Nanobody mutants against a YhcH/YjgK/YiaL family protein

The target is a YhcH/YjgK/YiaL family protein from a Lachnospiraceae bacterium.

Target sequence: MILDQIGNLSQYKDGSRLQQAITFIQTHDISRLPIGITKIDGERLFCNIQEYDSKHLEEVRGEAHQKYIDLQCILLGEEKIGYCPLDQAGSAVEADPEKDIWFYRNPSATELLLRTGMFVVFYPQDVHAPCQMLDQPARVKKAVFKILI

Starting nanobody, numbered sequentially along the chain: QVQLVESGGGLVQAGGSLRLSCAASERISSFWEIGWFRQAPGKEREFVAAIDWYRDLTDYADSVKGRFTISRDNNKNTISLQMNSLKPEDTAVYYCAAVYYDRTSLLRGDVDHWGQGTQVTVSS

The two are predicted to dock like this:
């Protein structure tokens, strides 16, 4: 798991497909992308621009992915993300392997605070419960890059 | 405002075929998943079929597997539902439905946008 400011993205360039995503972020105004999916390199790299109101803790489940790395950028607003390592999450409560998603009970013991201009990277071993409100439900705009391993 | 507009409904005899279409006011490739629900008289709205953007993976309700086929046409900005071997039990209002987020699924009943619906009537 990586948590940092978008301004520090250069430190994470590593010659991998993660670097391809970082280069795209640094060479485009991603805040101007339309809501929904933009293909960058077909299924190997795409971005999903999301806009929603943050939710109460009880409405959010943990999730993990096995085929894709998530790079999530907060474009507007802020949210909390529950986090734990996969080996601490217990058994999945629901799964859809064809869609590359496993659901877990919300791992709220560790809370990541993401504000506008921050990013987080979640690898397959990172269970995350995103979209949580701070004090009250509030509008969030987020870019989720899906990076094929 | 996203709009989903269904067409192609009508009356058909049992054993016949019908093709539904759904047009979107924005690019359908902007949805994570798009598909169909139906509501028979006196029943709850139920999932029928879905197709995702990622790999064109399809999901079908058990009651329609092998008879219905969902497809996407990005050039026409539509999805279609080819319905073959129709039965009187398939009589319903059919709704186009879509979701934006990779954590959501039409099969699980998540829906961000609904169409207005189109009537399909299968006579015996």
């Amino acid at each position: 798991m990586i948590l940092d400011q978008i301004g520090n993205l250069s430190q994470y360039k590593d010659g991998s497909r993660l670097q391809q995503a970082i280069t795209f972020i640094q060479t485009h105004d991603i805040s101007r992308l339309p809501i929904g999916i933009t293909k960058i390199d077909g299924e190997r790299l795409f971005c999903n621009i999301q806009e929603y109101d943050s939710k109460h803790l009880e409405e959010v489940r943990g999730e993990a992915h096995q085929k894709y790395i998530d790079l999530q950028c907060i474009l507007l607003g802020e949210e909390k993300i529950g986090y734990c390592p996969l080996d601490q999450a217990g058994s999945a409560v629901e799964a859809d392997p064809e869609k590359d998603i496993w659901f877990y009970r919300n791992p709220s013991a560790t809370e990541l605070l993401l504000r506008t201009g921050m990013f987080v990277v979640f690898y397959p071993q990172d269970v995350h419960a995103p979209c949580q409100m701070l004090d009250q439900p509030a509008r969030v705009k987020k870019a989720v890059f899906k990076i094929l391993i | 405002q996203v709009q989903l507009v269904e067409s192609g409904g009508g009356l058909v005899q049992a054993g016949g075929s019908l093709r539904l279409s759904c047009a979107a006011s924005e690019r359908i490739s902007s949805f994570w998943e798009i598909g169909w629900f139906r509501q028979a008289p006196g029943k709850e709205r139920e999932f029928v079929a879905a197709i995702d953007w990622y790999r064109d993976l399809t999901d079908y309700a058990d009651s329609v597997k092998g008879r219905f086929t969902i497809s996407r046409d990005n050039n026409k900005n539509t999805i279609s539902l080819q319905m073959n071997s129709l039965k009187p039990e398939d009589t319903a209002v059919y709704y186009c439905a879509a979701v934006y987020y990779d954590r959501t699924s039409l099969l699980r009943g998540d829906v961000d946008h609904w169409g207005q619906g189109t009537q399909v009537t299968v006579s015996s």

Every structure and every binding effect described here is computed; none has been measured.

1. The first mutant puts histidine in place of Tyr101 and glutamine in place of Arg103, both in CDR3. It is inferior by the score to the starting design, which stays as the baseline. Tyr101 packs on the target's Gln50 and Tyr52 and hydrogen-bonds to the backbone of Glu51; histidine keeps the packing but loses that bond. Arg103 forms a salt bridge with the target's Glu63, where glutamine manages only a hydrogen bond. Lost charge pairing may contribute, but the two swaps cannot be separated.

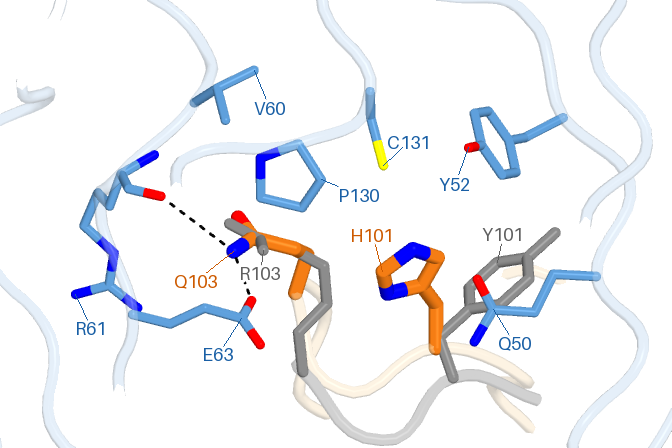
Close-up of glutamine in place of Arg103 and histidine in place of Tyr101, old side chains gray, new ones orange, and target residues blue, including Gln50, Tyr52, Arg61 and Glu63. Here and below, any dashes link polar atoms that lie close in one sampled model; the text counts only contacts that most of the models share.

2. The next mutant has asparagine in place of Asp52 in CDR2 and valine in place of Tyr100 in CDR3. Predicted affinity rises, and this mutant becomes the baseline. Asp52 had no steady contact, whereas Asn52 packs on the target's Lys99. Val100 gives up tyrosine's packing on Ile35 but keeps the backbone hydrogen bond to Asn48. Nearby, the binder's Asp102 moves out of the reach of the target's acidic Glu63 and Asp70 and hydrogen-bonds to Gln50. Less repulsion there may help, though neither swap can be credited alone.

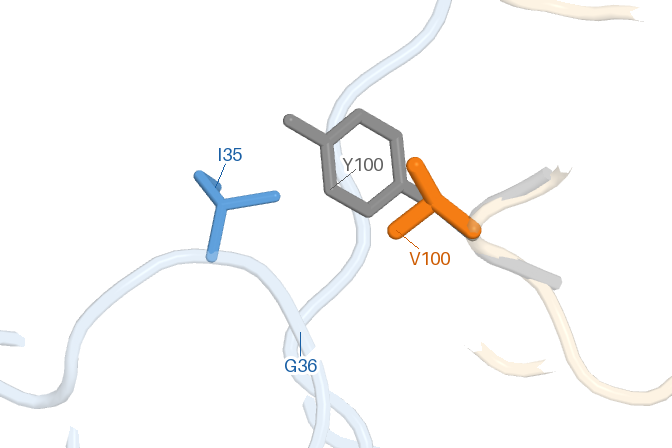
Close-up of valine in place of Tyr100, with the target's Ile35 and Gly36.

3. Here histidine replaces Tyr101 again, this time with tryptophan in place of Arg103. The pair is predicted to be damaging, and the baseline stands. Tyr101 trades its packing on Gln50 and its hydrogen bond to the Glu51 backbone for histidine's packing on Tyr52. In the baseline Arg103 hydrogen-bonds to the target's Gln50; Trp103 packs on Cys131 instead. A large, mostly apolar ring is probably a poor stand-in for a polar contact, but histidine may share the blame.

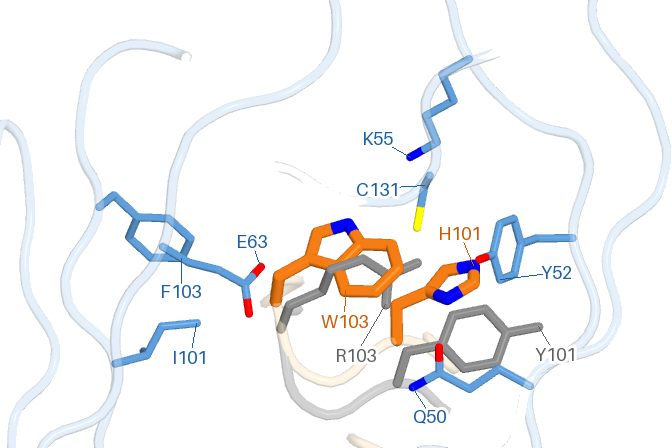
Close-up of tryptophan in place of Arg103 and histidine in place of Tyr101, with the target's Gln50, Tyr52, Glu63 and Cys131 among the residues drawn.

4. This mutant carries serine in place of Asn52 and lysine in place of Arg103. Both are tolerated: the score hardly moves, and the baseline is kept. Serine, being smaller, makes only marginal contact with the target's Lys99, while the binder's Tyr54 now packs there. Lys103 swaps arginine's hydrogen bond to Gln50 for a salt bridge with Glu63. The gains and losses plausibly cancel.

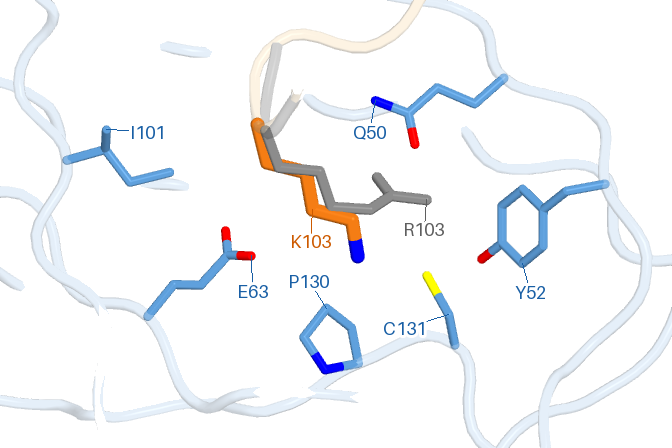
Close-up of lysine in place of Arg103, with the target's Gln50, Tyr52 and Glu63 among the residues drawn.

5. In CDR1, arginine goes in place of Ser29 and glycine in place of Ser30. Predicted affinity falls by a large margin, so the baseline is unchanged. Ser29 only grazes the target's Ile37, while Ser30 shares a backbone-to-backbone hydrogen bond with it. The mutant's modelled placement is too uncertain to read new contacts. A long, charged arginine beside apolar Ile37 could be unfavorable, but the glycine may matter as much.

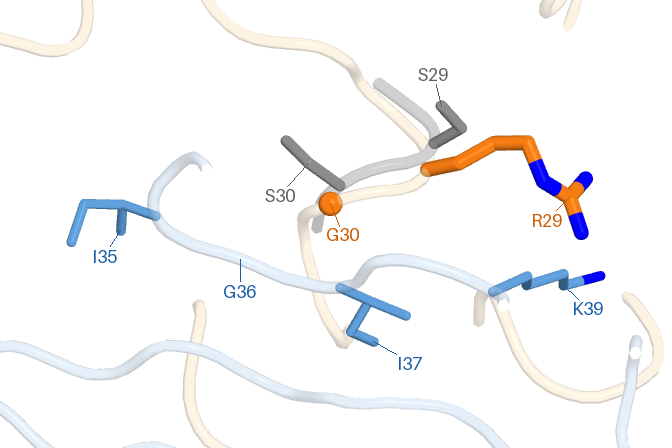
Close-up of glycine in place of Ser30 and arginine in place of Ser29, with the target's Ile35, Gly36, Ile37 and Lys39.

6. A single swap follows: glutamate in place of Arg108 in CDR3. It is far inferior by the score, and the baseline remains. Arg108 forms a salt bridge with the target's Glu94 and packs on Phe103, despite lying close to the like-charged Arg61. No reliable pose emerges for the mutant. Reversing the charge would set two acids against each other at Glu94, a likely part of the problem.

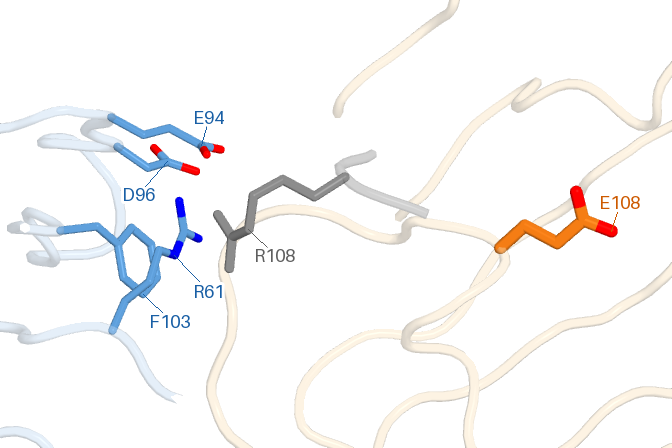
Close-up of glutamate in place of Arg108, laid onto the earlier design's pose, with the target's Arg61, Glu94, Asp96 and Phe103.

7. Alanine now stands in place of Glu33 in CDR1, and phenylalanine in place of Val100. The combination is predicted to be severely damaging; the baseline holds. Glu33 makes a salt bridge with the target's Lys99, which alanine has no charge to replace. Val100 contributes a backbone hydrogen bond to Asn48. Because the mutant cannot be placed with confidence, the fate of that bond is unknown, and the losses cannot be divided between the swaps.

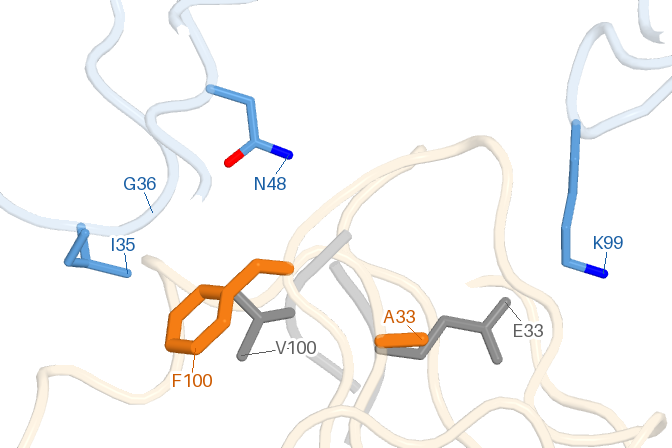
Close-up of phenylalanine in place of Val100 and alanine in place of Glu33, with the target's Ile35, Gly36, Asn48 and Lys99.

8. The swaps here are glutamine in place of Ser30 and asparagine in place of Arg103. Together they are predicted to be advantageous, and the mutant becomes the new baseline. Gln30 preserves the backbone-to-backbone hydrogen bond with the target's Ile37. Asn103 leaves Gln50, arginine's partner, and instead hydrogen-bonds to and packs on Glu63. A compact polar side chain seems to suit that spot, though the gain belongs to the pair.

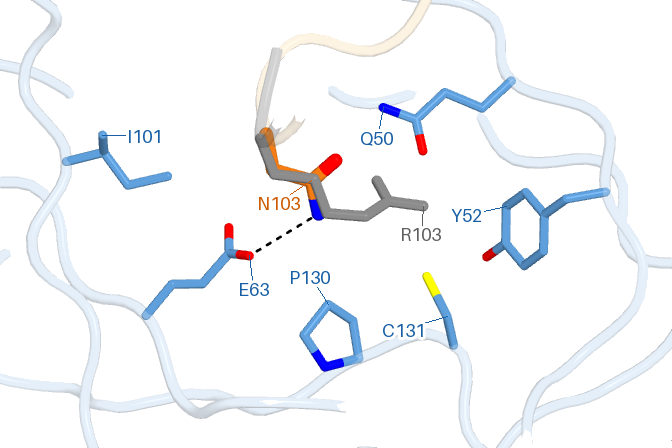
Close-up of asparagine in place of Arg103, with the target's Gln50, Tyr52 and Glu63 among the residues drawn.

9. Asparagine replaces Ser29 while isoleucine takes the place of Asn52. Predicted affinity drops steeply, leaving the baseline as it was. Ser29 has only a slight contact with the target's Ile37; Asn52 packs on Lys99. The mutant's pose is unreliable, so its contacts say nothing. Apolar isoleucine may be a poor match for a charged lysine, but the swap at position 29 is not ruled out as the cause.

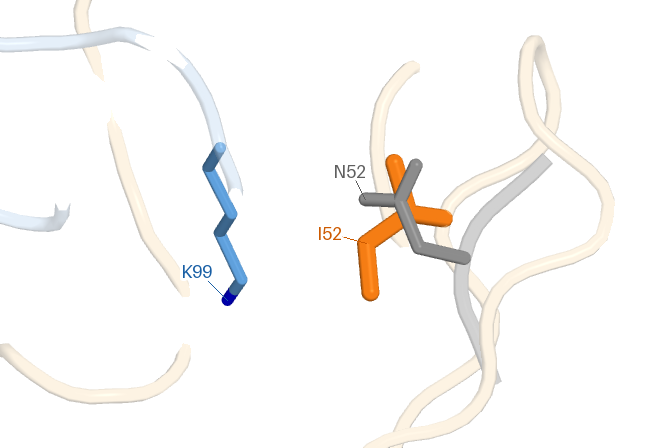
Close-up of isoleucine in place of Asn52, with the target's Lys99.

10. Valine in place of Arg108 is tested alone. By the score it is far inferior, and the baseline stays. In this baseline Arg108 packs on the target's Glu94 and Phe103. Valine is shorter and uncharged, so it can offer Glu94 no opposite charge, which probably hurts. The model gives no dependable placement to check this against.

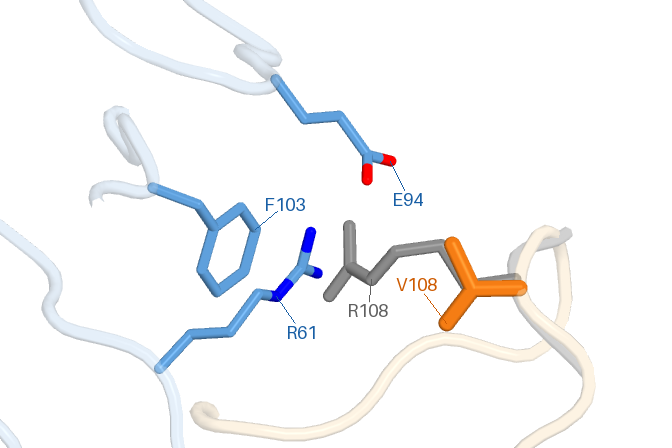
Close-up of valine in place of Arg108, laid onto the earlier design's pose, with the target's Arg61, Glu94 and Phe103.

11. This mutant has glutamate in place of Asp102 and aspartate in place of Asn103. The two are predicted to be strongly damaging together, and the baseline is retained. Asp102 had hydrogen bonds to the target's Asn48, through its backbone, and to Gln50. Glu102 instead forms a salt bridge with Lys146 but lies near acidic Glu63. Asp103 exchanges its contact with Glu63 for a salt bridge with Lys55 and hydrogen bonds to Arg61. The whole pose shifts, and the binder's Trp32 loses its packing on Ile37 and Phe46. Those new salt bridges apparently do not repay the lost contacts.

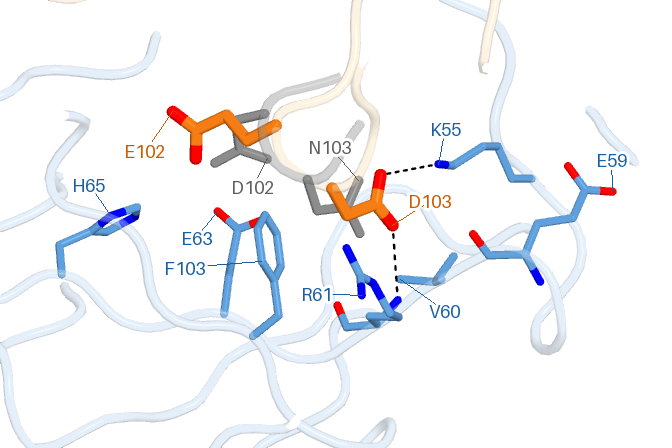
Close-up of glutamate in place of Asp102 and aspartate in place of Asn103, the old binder laid onto the new pose, with the target's Lys55, Arg61, Glu63 and Phe103 among the residues drawn.

12. Leucine comes in place of Tyr54, and isoleucine in place of Val100. Predicted affinity rises, and the baseline moves to this mutant. Leu54 keeps the packing on the target's Glu43 but drops tyrosine's contact with Tyr68. Ile100 repeats valine's contacts, packing on Ile35 and hydrogen-bonding through its backbone to Asn48. Around them, Trp53 gains packing on Glu43, and Arg55 gains a hydrogen bond to the backbone of Glu98. The extra apolar bulk of isoleucine may help, but the contacts do not settle which swap matters.

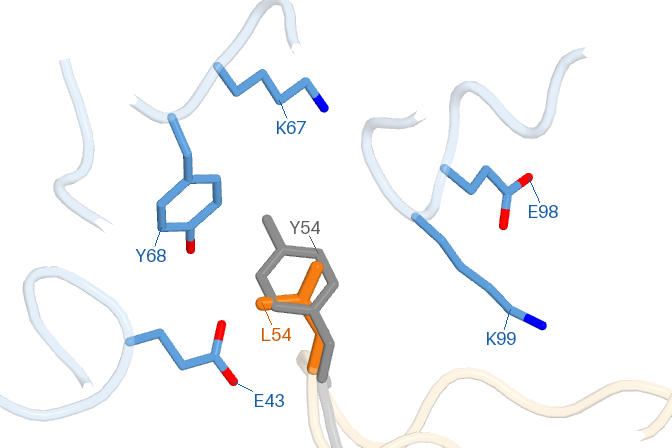
Close-up of leucine in place of Tyr54, with the target's Glu43, Lys67, Tyr68, Glu98 and Lys99.

13. Isoleucine in place of Arg108 is another lone swap. It is predicted to be highly damaging; the baseline does not change. Ile108 still packs on the target's Glu94 and Phe103, and its backbone hydrogen-bonds to Arg61. What disappears is the salt bridge with Glu94, along with Tyr101's hydrogen bond to the Glu51 backbone. Packing without the positive charge appears insufficient here.

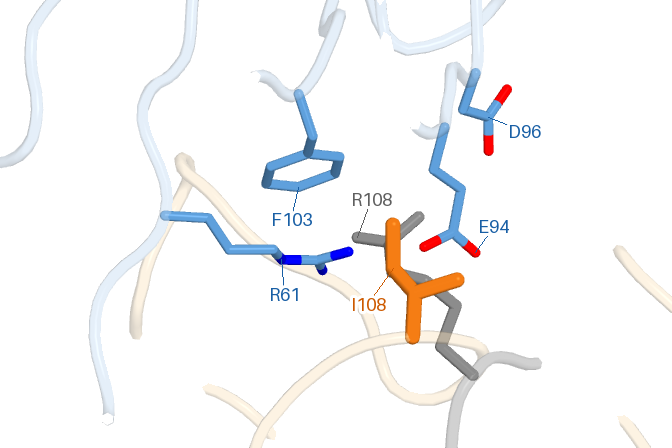
Close-up of isoleucine in place of Arg108, with the target's Arg61, Glu94, Asp96 and Phe103.

14. Histidine returns in place of Tyr101, now with lysine in place of Arg108. The score is essentially level, so the pair is tolerated and the baseline is kept. His101 hydrogen-bonds to the target's Gln50 and packs on Gln50 and Tyr52, but misses the Glu51 backbone. Lys108 loses arginine's packing on Phe103 yet holds the salt bridge with Glu94. Keeping the positive charge may explain why this mutant survives.

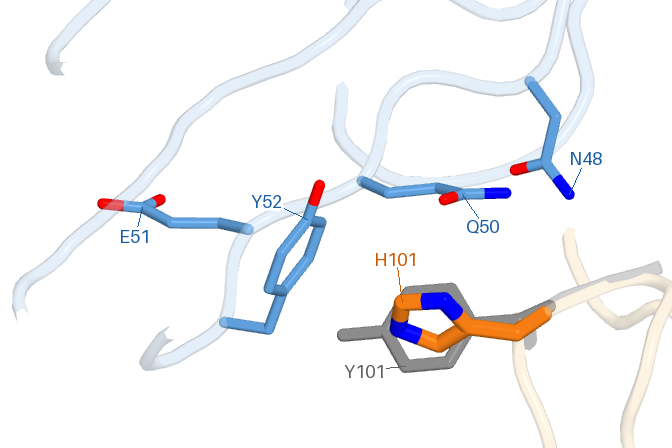
Close-up of histidine in place of Tyr101, with the target's Asn48, Gln50, Glu51 and Tyr52.

15. Tyrosine in place of Arg55, in CDR2, is the only swap in this mutant. Predicted affinity falls, and the baseline stands. Arg55 hydrogen-bonds through its backbone to the target's Glu43 and through its side chain to the backbone of Glu98. Tyr55 retains neither, making only a faint contact with Tyr68. Arginine's closeness to the like-charged Lys67 is relieved, but that seems not to offset the lost hydrogen bonds.

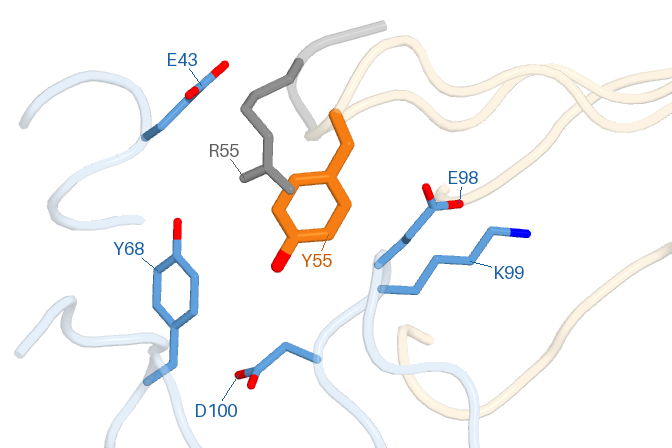
Close-up of tyrosine in place of Arg55, with the target's Glu43, Tyr68, Glu98, Lys99 and Asp100.

16. Tyrosine goes in place of Ile100, restoring the residue of the starting design. On its own this swap is superior by the score, and it gives a new baseline. Tyr100 keeps the packing on the target's Ile35 and the backbone hydrogen bond to Asn48, and adds packing on Gly36. The binder's Gln30 also gains contact with Pro34, and Asp102 with Lys146. The larger aromatic side chain probably covers more of this surface.

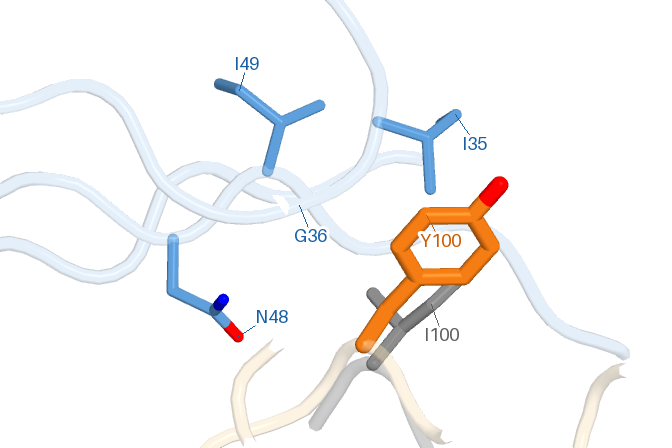
Close-up of tyrosine in place of Ile100, with the target's Ile35, Gly36, Asn48 and Ile49.

17. Tryptophan is placed in place of Gln30 and tyrosine in place of Leu54. The mutant is far inferior by the score, and the baseline is unchanged. Gln30 packs on the target's Pro34, hydrogen-bonds to the backbone of Ile35 and shares a backbone-to-backbone bond with Ile37. Leu54 packs on Glu43. No trustworthy pose is available for the mutant. Tryptophan's bulk may not fit where glutamine does, although the change at 54 clouds the reading.

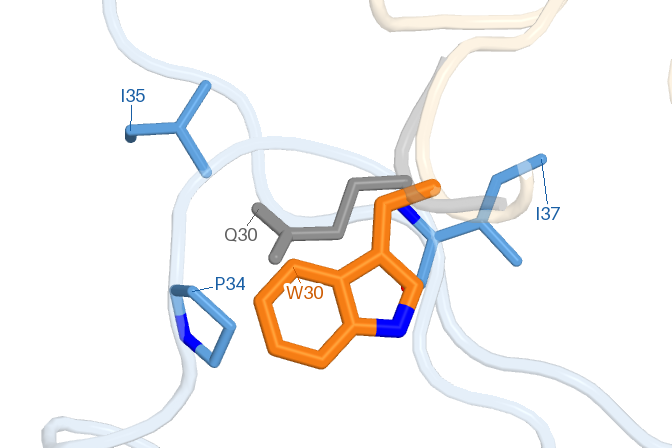
Close-up of tryptophan in place of Gln30, laid onto the earlier design's pose, with the target's Pro34, Ile35 and Ile37.

The best design overall is the sixteenth mutant, predicted to be far superior to the starting nanobody. It differs from the start by Gln30, Asn52, Leu54 and Asn103.

Final nanobody: QVQLVESGGGLVQAGGSLRLSCAASERISQFWEIGWFRQAPGKEREFVAAINWLRDLTDYADSVKGRFTISRDNNKNTISLQMNSLKPEDTAVYYCAAVYYDNTSLLRGDVDHWGQGTQVTVSS

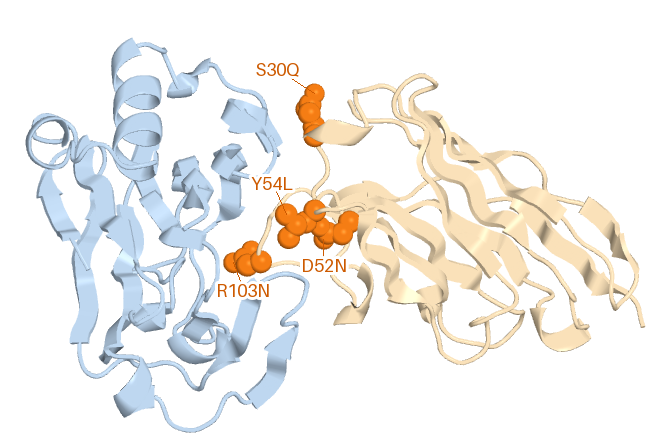
The whole final complex, target pale blue and binder pale orange, with the side chains that differ from the start as orange spheres.

For this target, the predictions favor a binder that joins apolar packing to well-placed charge. The clearest lesson is at position 108, which wants a positive side chain near Glu94 and Phe103: glutamate, valine and isoleucine each fail badly alone, while lysine is tolerated alongside His101. Position 100 favors tyrosine over isoleucine against Ile35 and Gly36, and position 55 favors arginine over tyrosine for its hydrogen bonds to Glu43 and Glu98.

Other lessons are less certain, because the swaps came in pairs. Position 33 probably needs an acid facing Lys99. Position 30 accepts glutamine, while the mutants with glycine or tryptophan there do poorly. Small polar residues suit position 52, and asparagine suits 103 beside Glu63. Leucine works at 54. Tyrosine at 101 looks the safer choice, though histidine is not always costly. Trp32 and Trp53, packed on Ile37 and Phe46, and Asp59, paired with Lys99, were never varied, so their importance is only suggested by their contacts. What the predictions advise against is removing or reversing the charge at 108, and altering Asp102 and Asn103 together into a more acidic pair.